# Designing a minibinder for a dioxygenase ferredoxin subunit

The target is the 3-phenylpropionate/cinnamic acid dioxygenase ferredoxin subunit from Planctomycetota.

Target sequence: MEGYELVAKESEFEQDGRKEVIVDDVPVLLIKQDGKYYAIEDVCSHDGQPLTDGPIENCQITCPRHGAKFDLATGAALCMPATEGIPTYDIKIEAGEIWLCEN

Starting binder: GRERARLRAILAELRRLRDAMLEFRHDPGVAGEIRAIARRLRAAAGDSDNPLVRELRRLLAEAGGDEEYFRDRRYYMRVFFLIRDIKRRLAQ

The predicted pose of the binder on its target:
């Protein structure tokens, strides 16, 4: 699959609907919520800390350190202190396998 | 050159460290591997004045030989940043 990298199986998500993966040396967080899948760079654009354990609500993840919020679908910064969005990834799922391509 | 070879060796060891740190959260048996990687990183860094090598030395000094330092997810992000920055330097 051109441009896509196999990163996980659907069966590998944690009970909270998350899976940490690495794409080309970049930390990426996979999120399954309400039957939909999202993939974001697991780095807060404000302070460079991981978003891994941040609360997820209404298709948004909150950085646990300073409360920056990001839209899961677009990566857009939704409130201060973040002023820049974060990269997201296109997802394809085939035969229980999750494939990512940089957006 | 010699500095590019140093950076390539450091990059390889940083990738090993990254992977070991992720496993260390639930497998205390990787502590010995982390110590061995840290020793090899110190040796590869030597006394280089390269800014990225200096940052590596700072990271290793903060650990101070205590592998528990490498359990904290916030600290292992610095490993990802070093990997990123060394890759960028080698692409130039």
């Amino acid at each position: 699959m051109e441009g896509y990298e196999l990163v996980a199986k659907e069966s590998e998500f944690e009970q909270d609907g998350r899976k940490e993966v690495i794409v080309d040396d970049v930390p990426v967080l996979l999120i399954k919520q309400d039957g939909k899948y999202y993939a974001i760079e697991d780095v807060c654009s404000h302070d460079g800390q991981p978003l891994t354990d941040g609360p997820i609500e209404n298709c948004q993840i909150t950085c646990p350190r300073h409360g920056a919020k990001f839209d899961l679908a677009t990566g857009a910064a939704l409130c201060m202190p973040a002023t820049e969005g974060i990269p997201t990834y296109d997802i394809k799922i085939e035969a229980g396998e999750i494939w990512l391509c940089e957006n | 050159g010699r500095e590019r070879a140093r950076l390539r060796a450091i990059l390889a060891e940083l990738r090993r460290l990254r992977d070991a740190m992720l496993e260390f959260r639930h497998d205390p048996g990787v502590a010995g591997e982390i110590r061995a990687i840290a020793r090899r990183l110190r040796a590869a860094a030597g006394d280089s004045d390269n800014p990225l090598v200096r940052e590596l030395r700072r990271l290793l000094a903060e650990a101070g030989g205590d592998e528990e330092y490498f359990r904290d997810r916030r600290y292992y992000m610095r490993v990802f940043f070093l990997i990123r920055d060394i890759k960028r330097r080698l692409a130039q």

All structures here are computed, and whether a substitution strengthens, weakens or maintains binding is a prediction, not a measurement.

## Around the target's Ile22 and Asp25

The first variant is F80L, in helix 5 of the binder, where Phe80 rests against the target's Ile22, Asp25 and Pro27. With F80L in place, predicted binding is much weaker than for the starting design, and no reliable complex emerges. Leucine is also hydrophobic, so this patch may need the flat face of a ring. The starting design remains the current lead.

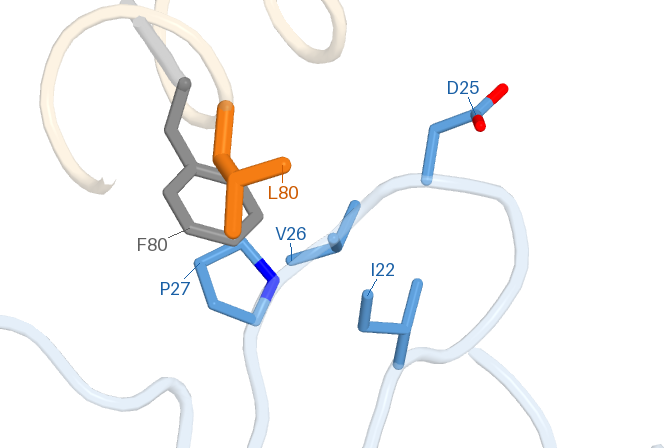
F80L beside the target's Ile22, Asp25, Val26 and Pro27, with the old side chain gray, the new one orange and target residues blue. Throughout, dashed lines are the polar contacts of just the one model drawn; only those that persist from model to model count as bonds in the text.

R15K changes a helix 1 arginine that forms a salt bridge with the target's Asp25. Carrying R15K, the design is probably a far weaker binder than the current lead, and its placement becomes uncertain. Lysine keeps the charge, so arginine's reach and forked hydrogen-bonding tip seem to matter. Arg15 stays.

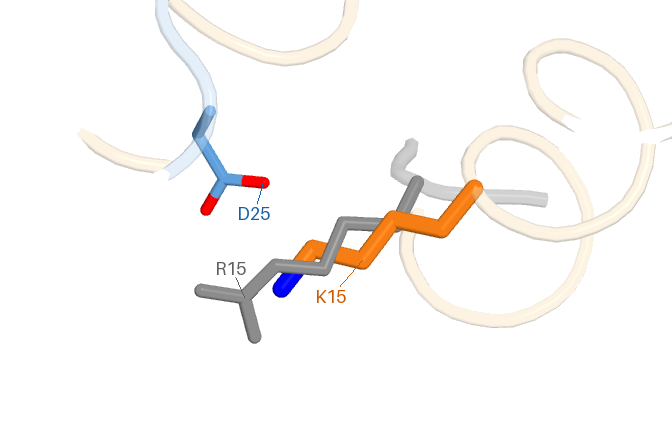
R15K next to the target's Asp25.

## The middle of helix 5

M77F replaces a methionine that touches the target's Val43 and Pro50. Per the model, M77F probably enhances recognition of the target, and this variant becomes the current lead. Phe77 keeps those contacts and also reaches the target's Pro27 and Asp42. A broad, rigid ring likely covers this largely nonpolar surface better than a slender, flexible chain.

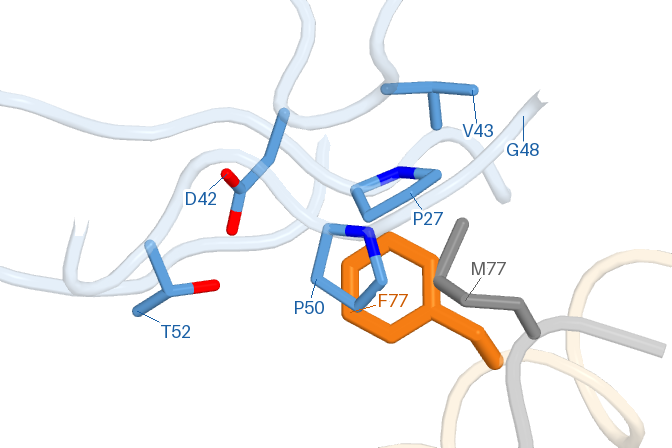
M77F among the target's Pro27, Asp42, Val43, Gly48, Pro50 and Thr52.

F80H returns to Phe80, which now meets the target's Ile22, Asp25, Val26 and Pro27. With F80H in place, computed binding is about the same as for the current lead. His80 retains only the Ile22 and Pro27 contacts. Set beside the leucine result, this suggests that a flat ring matters more than hydrophobicity alone. Phe80 is kept.

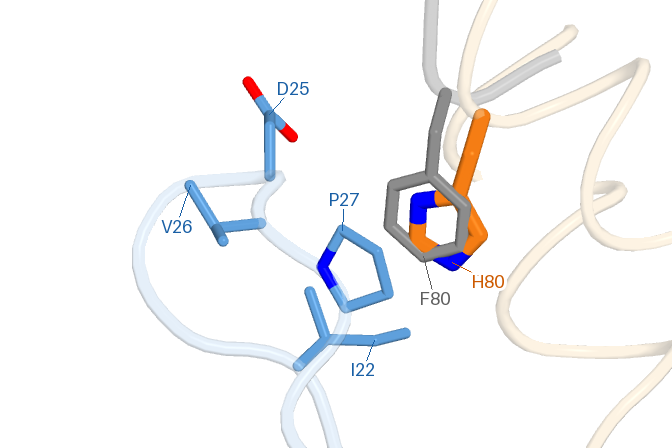
F80H with the target's Ile22, Asp25, Val26 and Pro27.

In R18N/Y76K, the binder gives up Arg18, which lies against the target's Ile22 and pairs with Asp25, and Tyr76, which grazes Glu20 and Ile22. Carrying both substitutions, it is probably a weaker binder than the current lead, so neither is adopted.

Asn18 keeps only the Ile22 contact, while Lys76 forms salt bridges with the target's Glu20 and Asp42. Other contacts shift too: the binder's Phe80 leaves Ile22 and Asp25 and picks up Val43. That rearrangement may cost more than the new charge pairs supply, though neither substitution can be singled out.

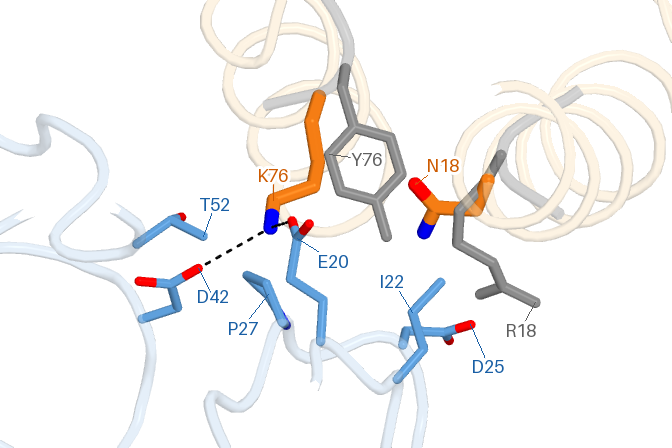
R18N/Y76K near the target's Glu20, Ile22, Asp25, Pro27, Asp42 and Thr52.

## The acidic patches and their neighbors

M21L/K87R combines a helix 1 position that has no lasting target contact with Lys87, which forms salt bridges to the target's Asp24 and Asp25. Per the model, the pair probably improves recognition, and both substitutions enter the current lead. Leu21 still makes no steady contact. Arg87 keeps the salt bridges and adds a hydrogen bond to the backbone of the target's Asp24. That bond is a plausible source of the gain, but an indirect contribution from Leu21 cannot be excluded.

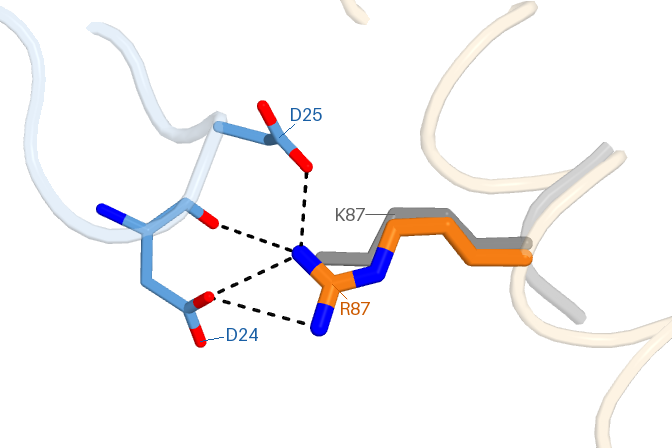
K87R beside the target's Asp24 and Asp25.

R15Y/F80N alters both the Arg15 salt bridge to the target's Asp25 and the ring lying over Ile22, Asp25, Val26 and Pro27. With these in place, predicted binding falls far below that of the current lead, with no dependable binding arrangement, and the variant is dropped. Tyrosine has no positive charge and asparagine has no ring. Given the earlier results at these positions, either could be responsible.

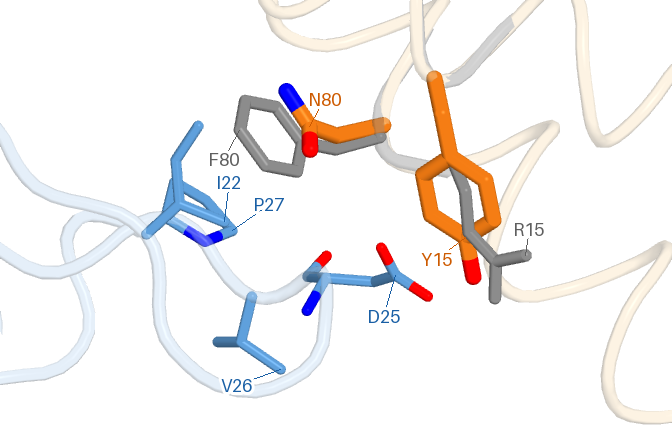
R15Y/F80N overlaid on the earlier design's pose, with the target's Ile22, Asp25, Val26 and Pro27.

R73V replaces a helix 5 arginine that pairs with the target's Glu20 and Asp53 while leaning on Pro50 and Thr52. Carrying R73V, the design is expected to bind much more weakly than the current lead, and the model cannot place it with confidence. Short, uncharged valine presumably cannot span this site or satisfy its carboxylates. Arg73 remains.

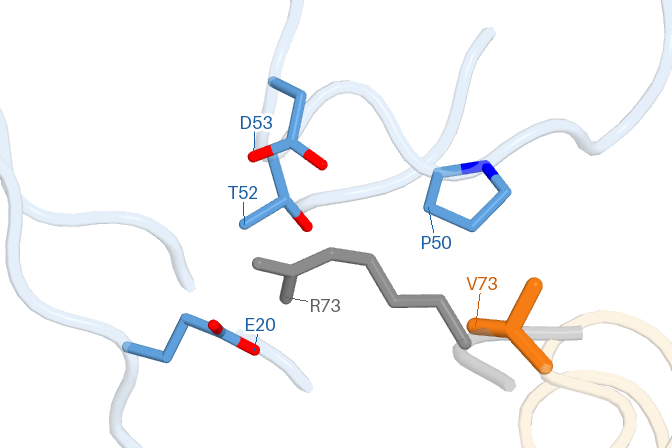
R73V with the target's Glu20, Pro50, Thr52 and Asp53.

R18L/F81R changes Arg18, the partner of the target's Ile22 and Asp25, along with Phe81, which touches Val43. Per the model, the pair probably leaves recognition intact, and the current lead is unchanged. Leu18 holds on to Ile22 without the salt bridge, Arg81 only brushes the target's Gly48, and the binder's Arg15 settles against Asp25. The Arg18 charge and Phe81 ring thus appear dispensable, at least in this combination.

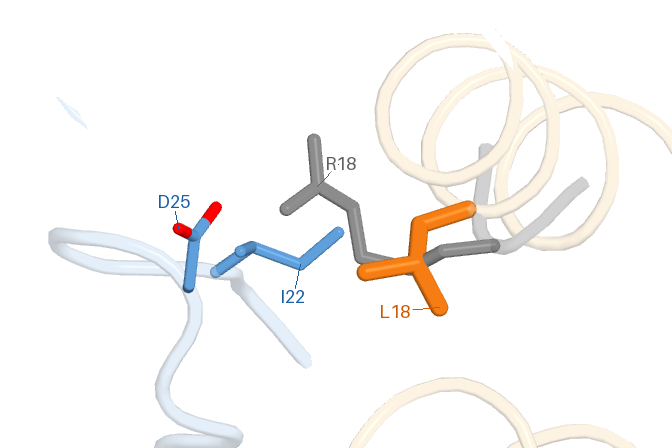
R18L beside the target's Ile22 and Asp25.

R73L/F77K swaps out the arginine bridging the target's Glu20 and Asp53, and the phenylalanine covering Pro27, Asp42, Val43 and Pro50. With both substitutions in place, modelled binding is far weaker than for the current lead, and no convincing complex forms. Leucine removes the charge from an acidic site while lysine brings one to a mostly nonpolar patch, so both may contribute. Neither is kept.

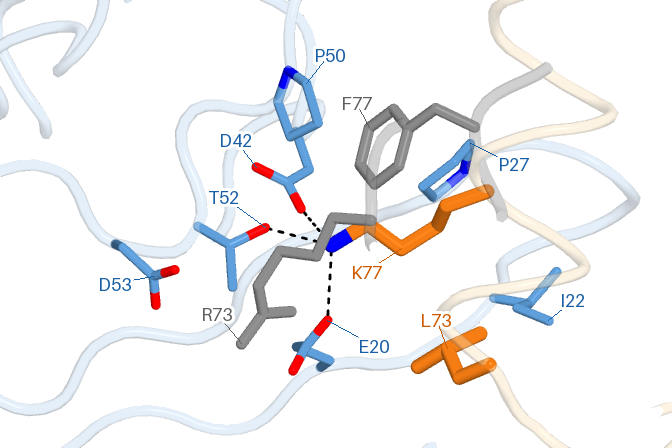
R73L/F77K among the target's Glu20, Ile22, Pro27, Asp42, Pro50, Thr52 and Asp53.

A5D/F80W changes Ala5, a helix 1 residue with no regular target contact, and Phe80 on the target's Ile22 and Pro27 patch. Carrying this pair, the design is probably a much poorer binder than the current lead, with no trustworthy orientation, and it is set aside. Tryptophan may be too bulky for a site that accepts phenylalanine and histidine, although Asp5 could also unsettle its helix.

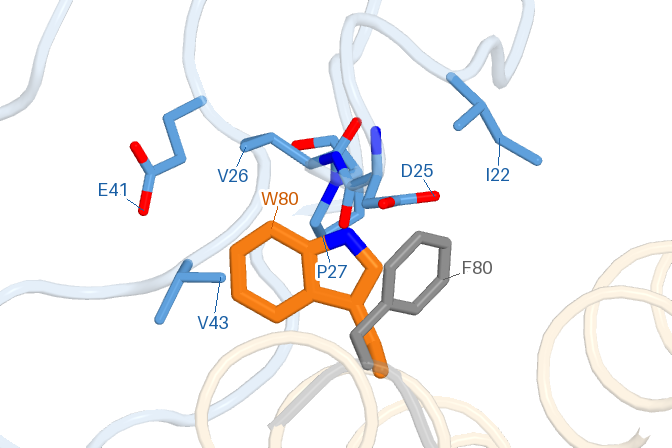
F80W overlaid on the earlier design's pose, with the target's Ile22, Asp25, Val26, Pro27, Glu41 and Val43.

R73Y/R87K replaces Arg73, paired with the target's Glu20 and Asp53, and Arg87, bonded to Asp24 and Asp25. Per the model, this probably impairs recognition severely, so both arginines stay. Tyr73 touches the target's Thr52 and hydrogen-bonds to Asp53, but the salt bridges and Pro50 contact are gone. Lys87 keeps its salt bridges without the backbone hydrogen bond. Since earlier leads tolerated Lys87, position 73 is the likelier main cause.

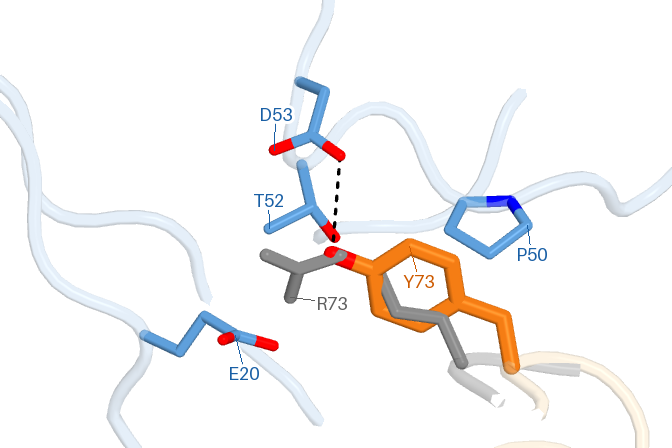
R73Y with the target's Glu20, Pro50, Thr52 and Asp53.

## The surrounding scaffold and the Asp24 loop

A38M falls in helix 2 of the binder, where Ala38 makes no sustained target contact. With A38M in place, predicted binding roughly matches the current lead. Met38 does not engage the target either, which likely explains the indifference. Ala38 is retained.

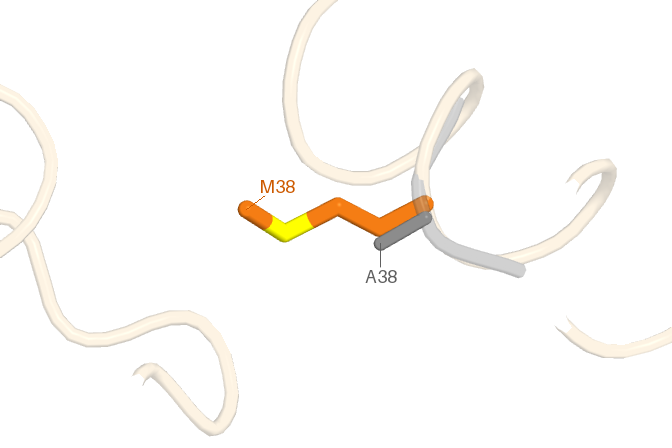
A38M, with no target residue close enough to draw.

F81V/R87N changes the ring touching the target's Val43 and the arginine holding the loop at Asp24 and Asp25. Carrying both, the design is expected to be a far weaker binder than the current lead, and it has no well-defined position on the target. Position 81 accepted arginine in an earlier pair, so suspicion falls on the short, neutral Asn87, though valine is also a poor helix former. The variant is discarded.

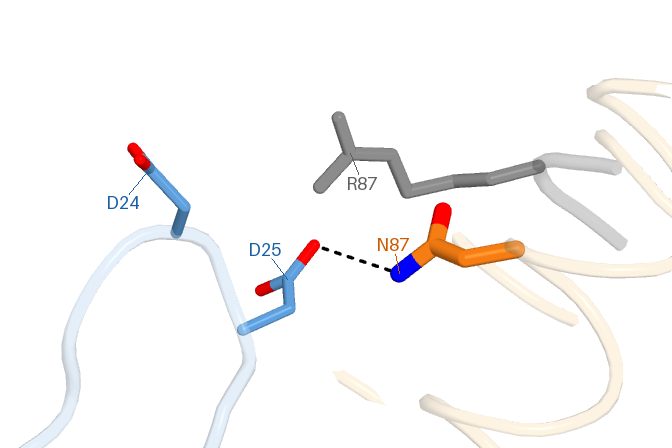
R87N next to the target's Asp24 and Asp25.

N50D sits in a binder loop, where Asn50 has no consistent contact with the target. Per the model, N50D probably preserves recognition. The new aspartate also stays clear, apparently too distant for the target's acidic patches to repel it. The current lead keeps Asn50.

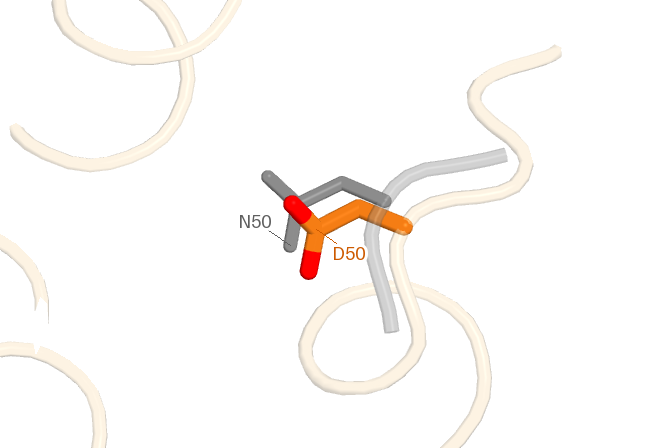
N50D, with no target residue near enough to show.

G1S changes the binder's N-terminal glycine, which has no stable target contact. With G1S in place, computed binding is essentially that of the current lead. Ser1 gains no partner, as might be expected at a free chain end, and is not carried forward.

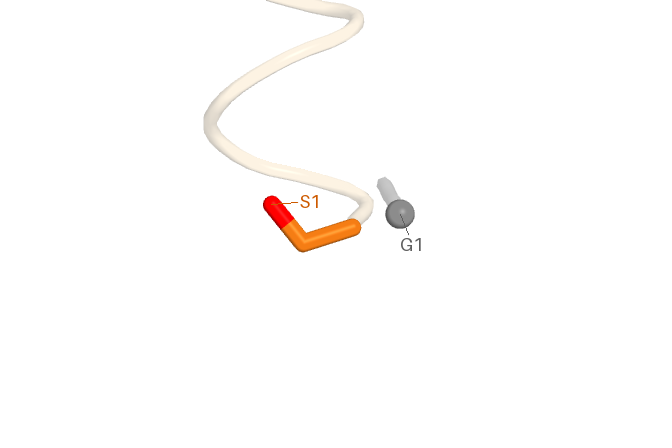
G1S, with no target residue within drawing range.

R25D/R87Y replaces the binder's Arg25, a helix 1 residue paired with the target's Glu20, and Arg87, paired with Asp24 and Asp25. Carrying this pair, the design probably binds far more weakly than the current lead, and no credible complex is found. The binder's new aspartate could repel Glu20, while tyrosine cannot form salt bridges. Their effects cannot be separated, and both are left behind.

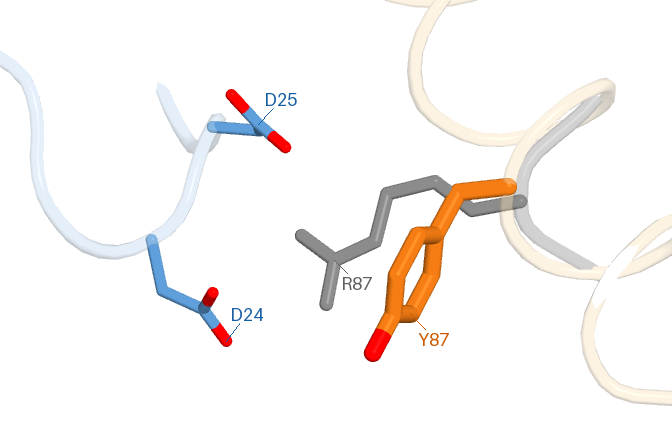
R87Y overlaid on the earlier design's pose, with the target's Asp24 and Asp25.

A20G removes a methyl group from helix 1, where the binder's Ala20 has no persistent target contact. Per the model, A20G probably enhances recognition, making this the current lead. Gly20 makes no steady contact either, and glycine usually destabilizes helices, so the contacts do not explain the gain.

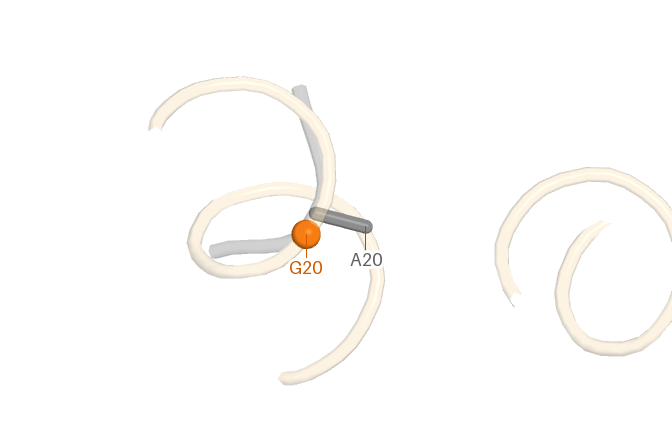
A20G, with no target residue close enough to appear.

## The interface as a whole

The best design overall carries A20G/M21L/M77F/K87R and is predicted to bind much more strongly than the starting design, with a confidently modelled interface.

Final binder: GRERARLRAILAELRRLRDGLLEFRHDPGVAGEIRAIARRLRAAAGDSDNPLVRELRRLLAEAGGDEEYFRDRRYYFRVFFLIRDIRRRLAQ

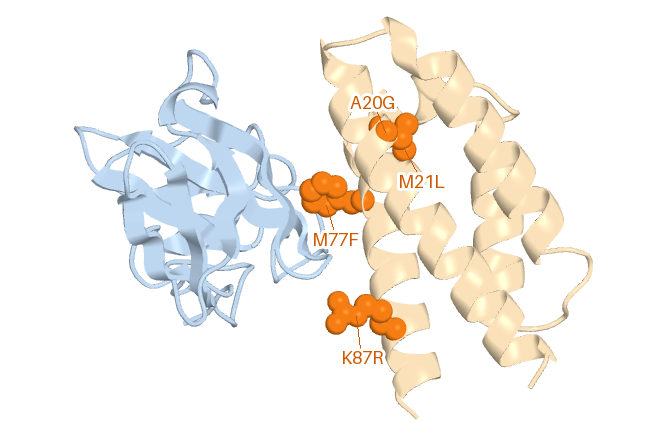
The final complex, with the target pale blue, the binder pale orange and side chains that differ from the start as orange spheres.

The predictions favor an aromatic center flanked by arginines. At binder position 77, phenylalanine is preferred to methionine over the target's Pro27, Val43 and Pro50. Position 80, against the target's Ile22 and Pro27, appears to need a flat ring of moderate size, either phenylalanine or histidine.

Around that center, the models favor the binder's Arg15 facing the target's Asp25, Arg73 between Glu20 and Asp53, and a positive side chain at position 87, probably best as arginine, for Asp24 and Asp25. The binder's Arg25 also pairs with the target's Glu20, though its importance was not isolated. Binder positions 18 and 81 look more flexible, and positions 1, 38 and 50 are indifferent to the substitutions tried.

The predictions argue against lysine at binder position 15, leucine at 80 and uncharged residues at 73. On evidence from paired substitutions only, they also discourage neutral residues at 15 and 87, aspartate at 25, lysine at 77, and asparagine or tryptophan at 80.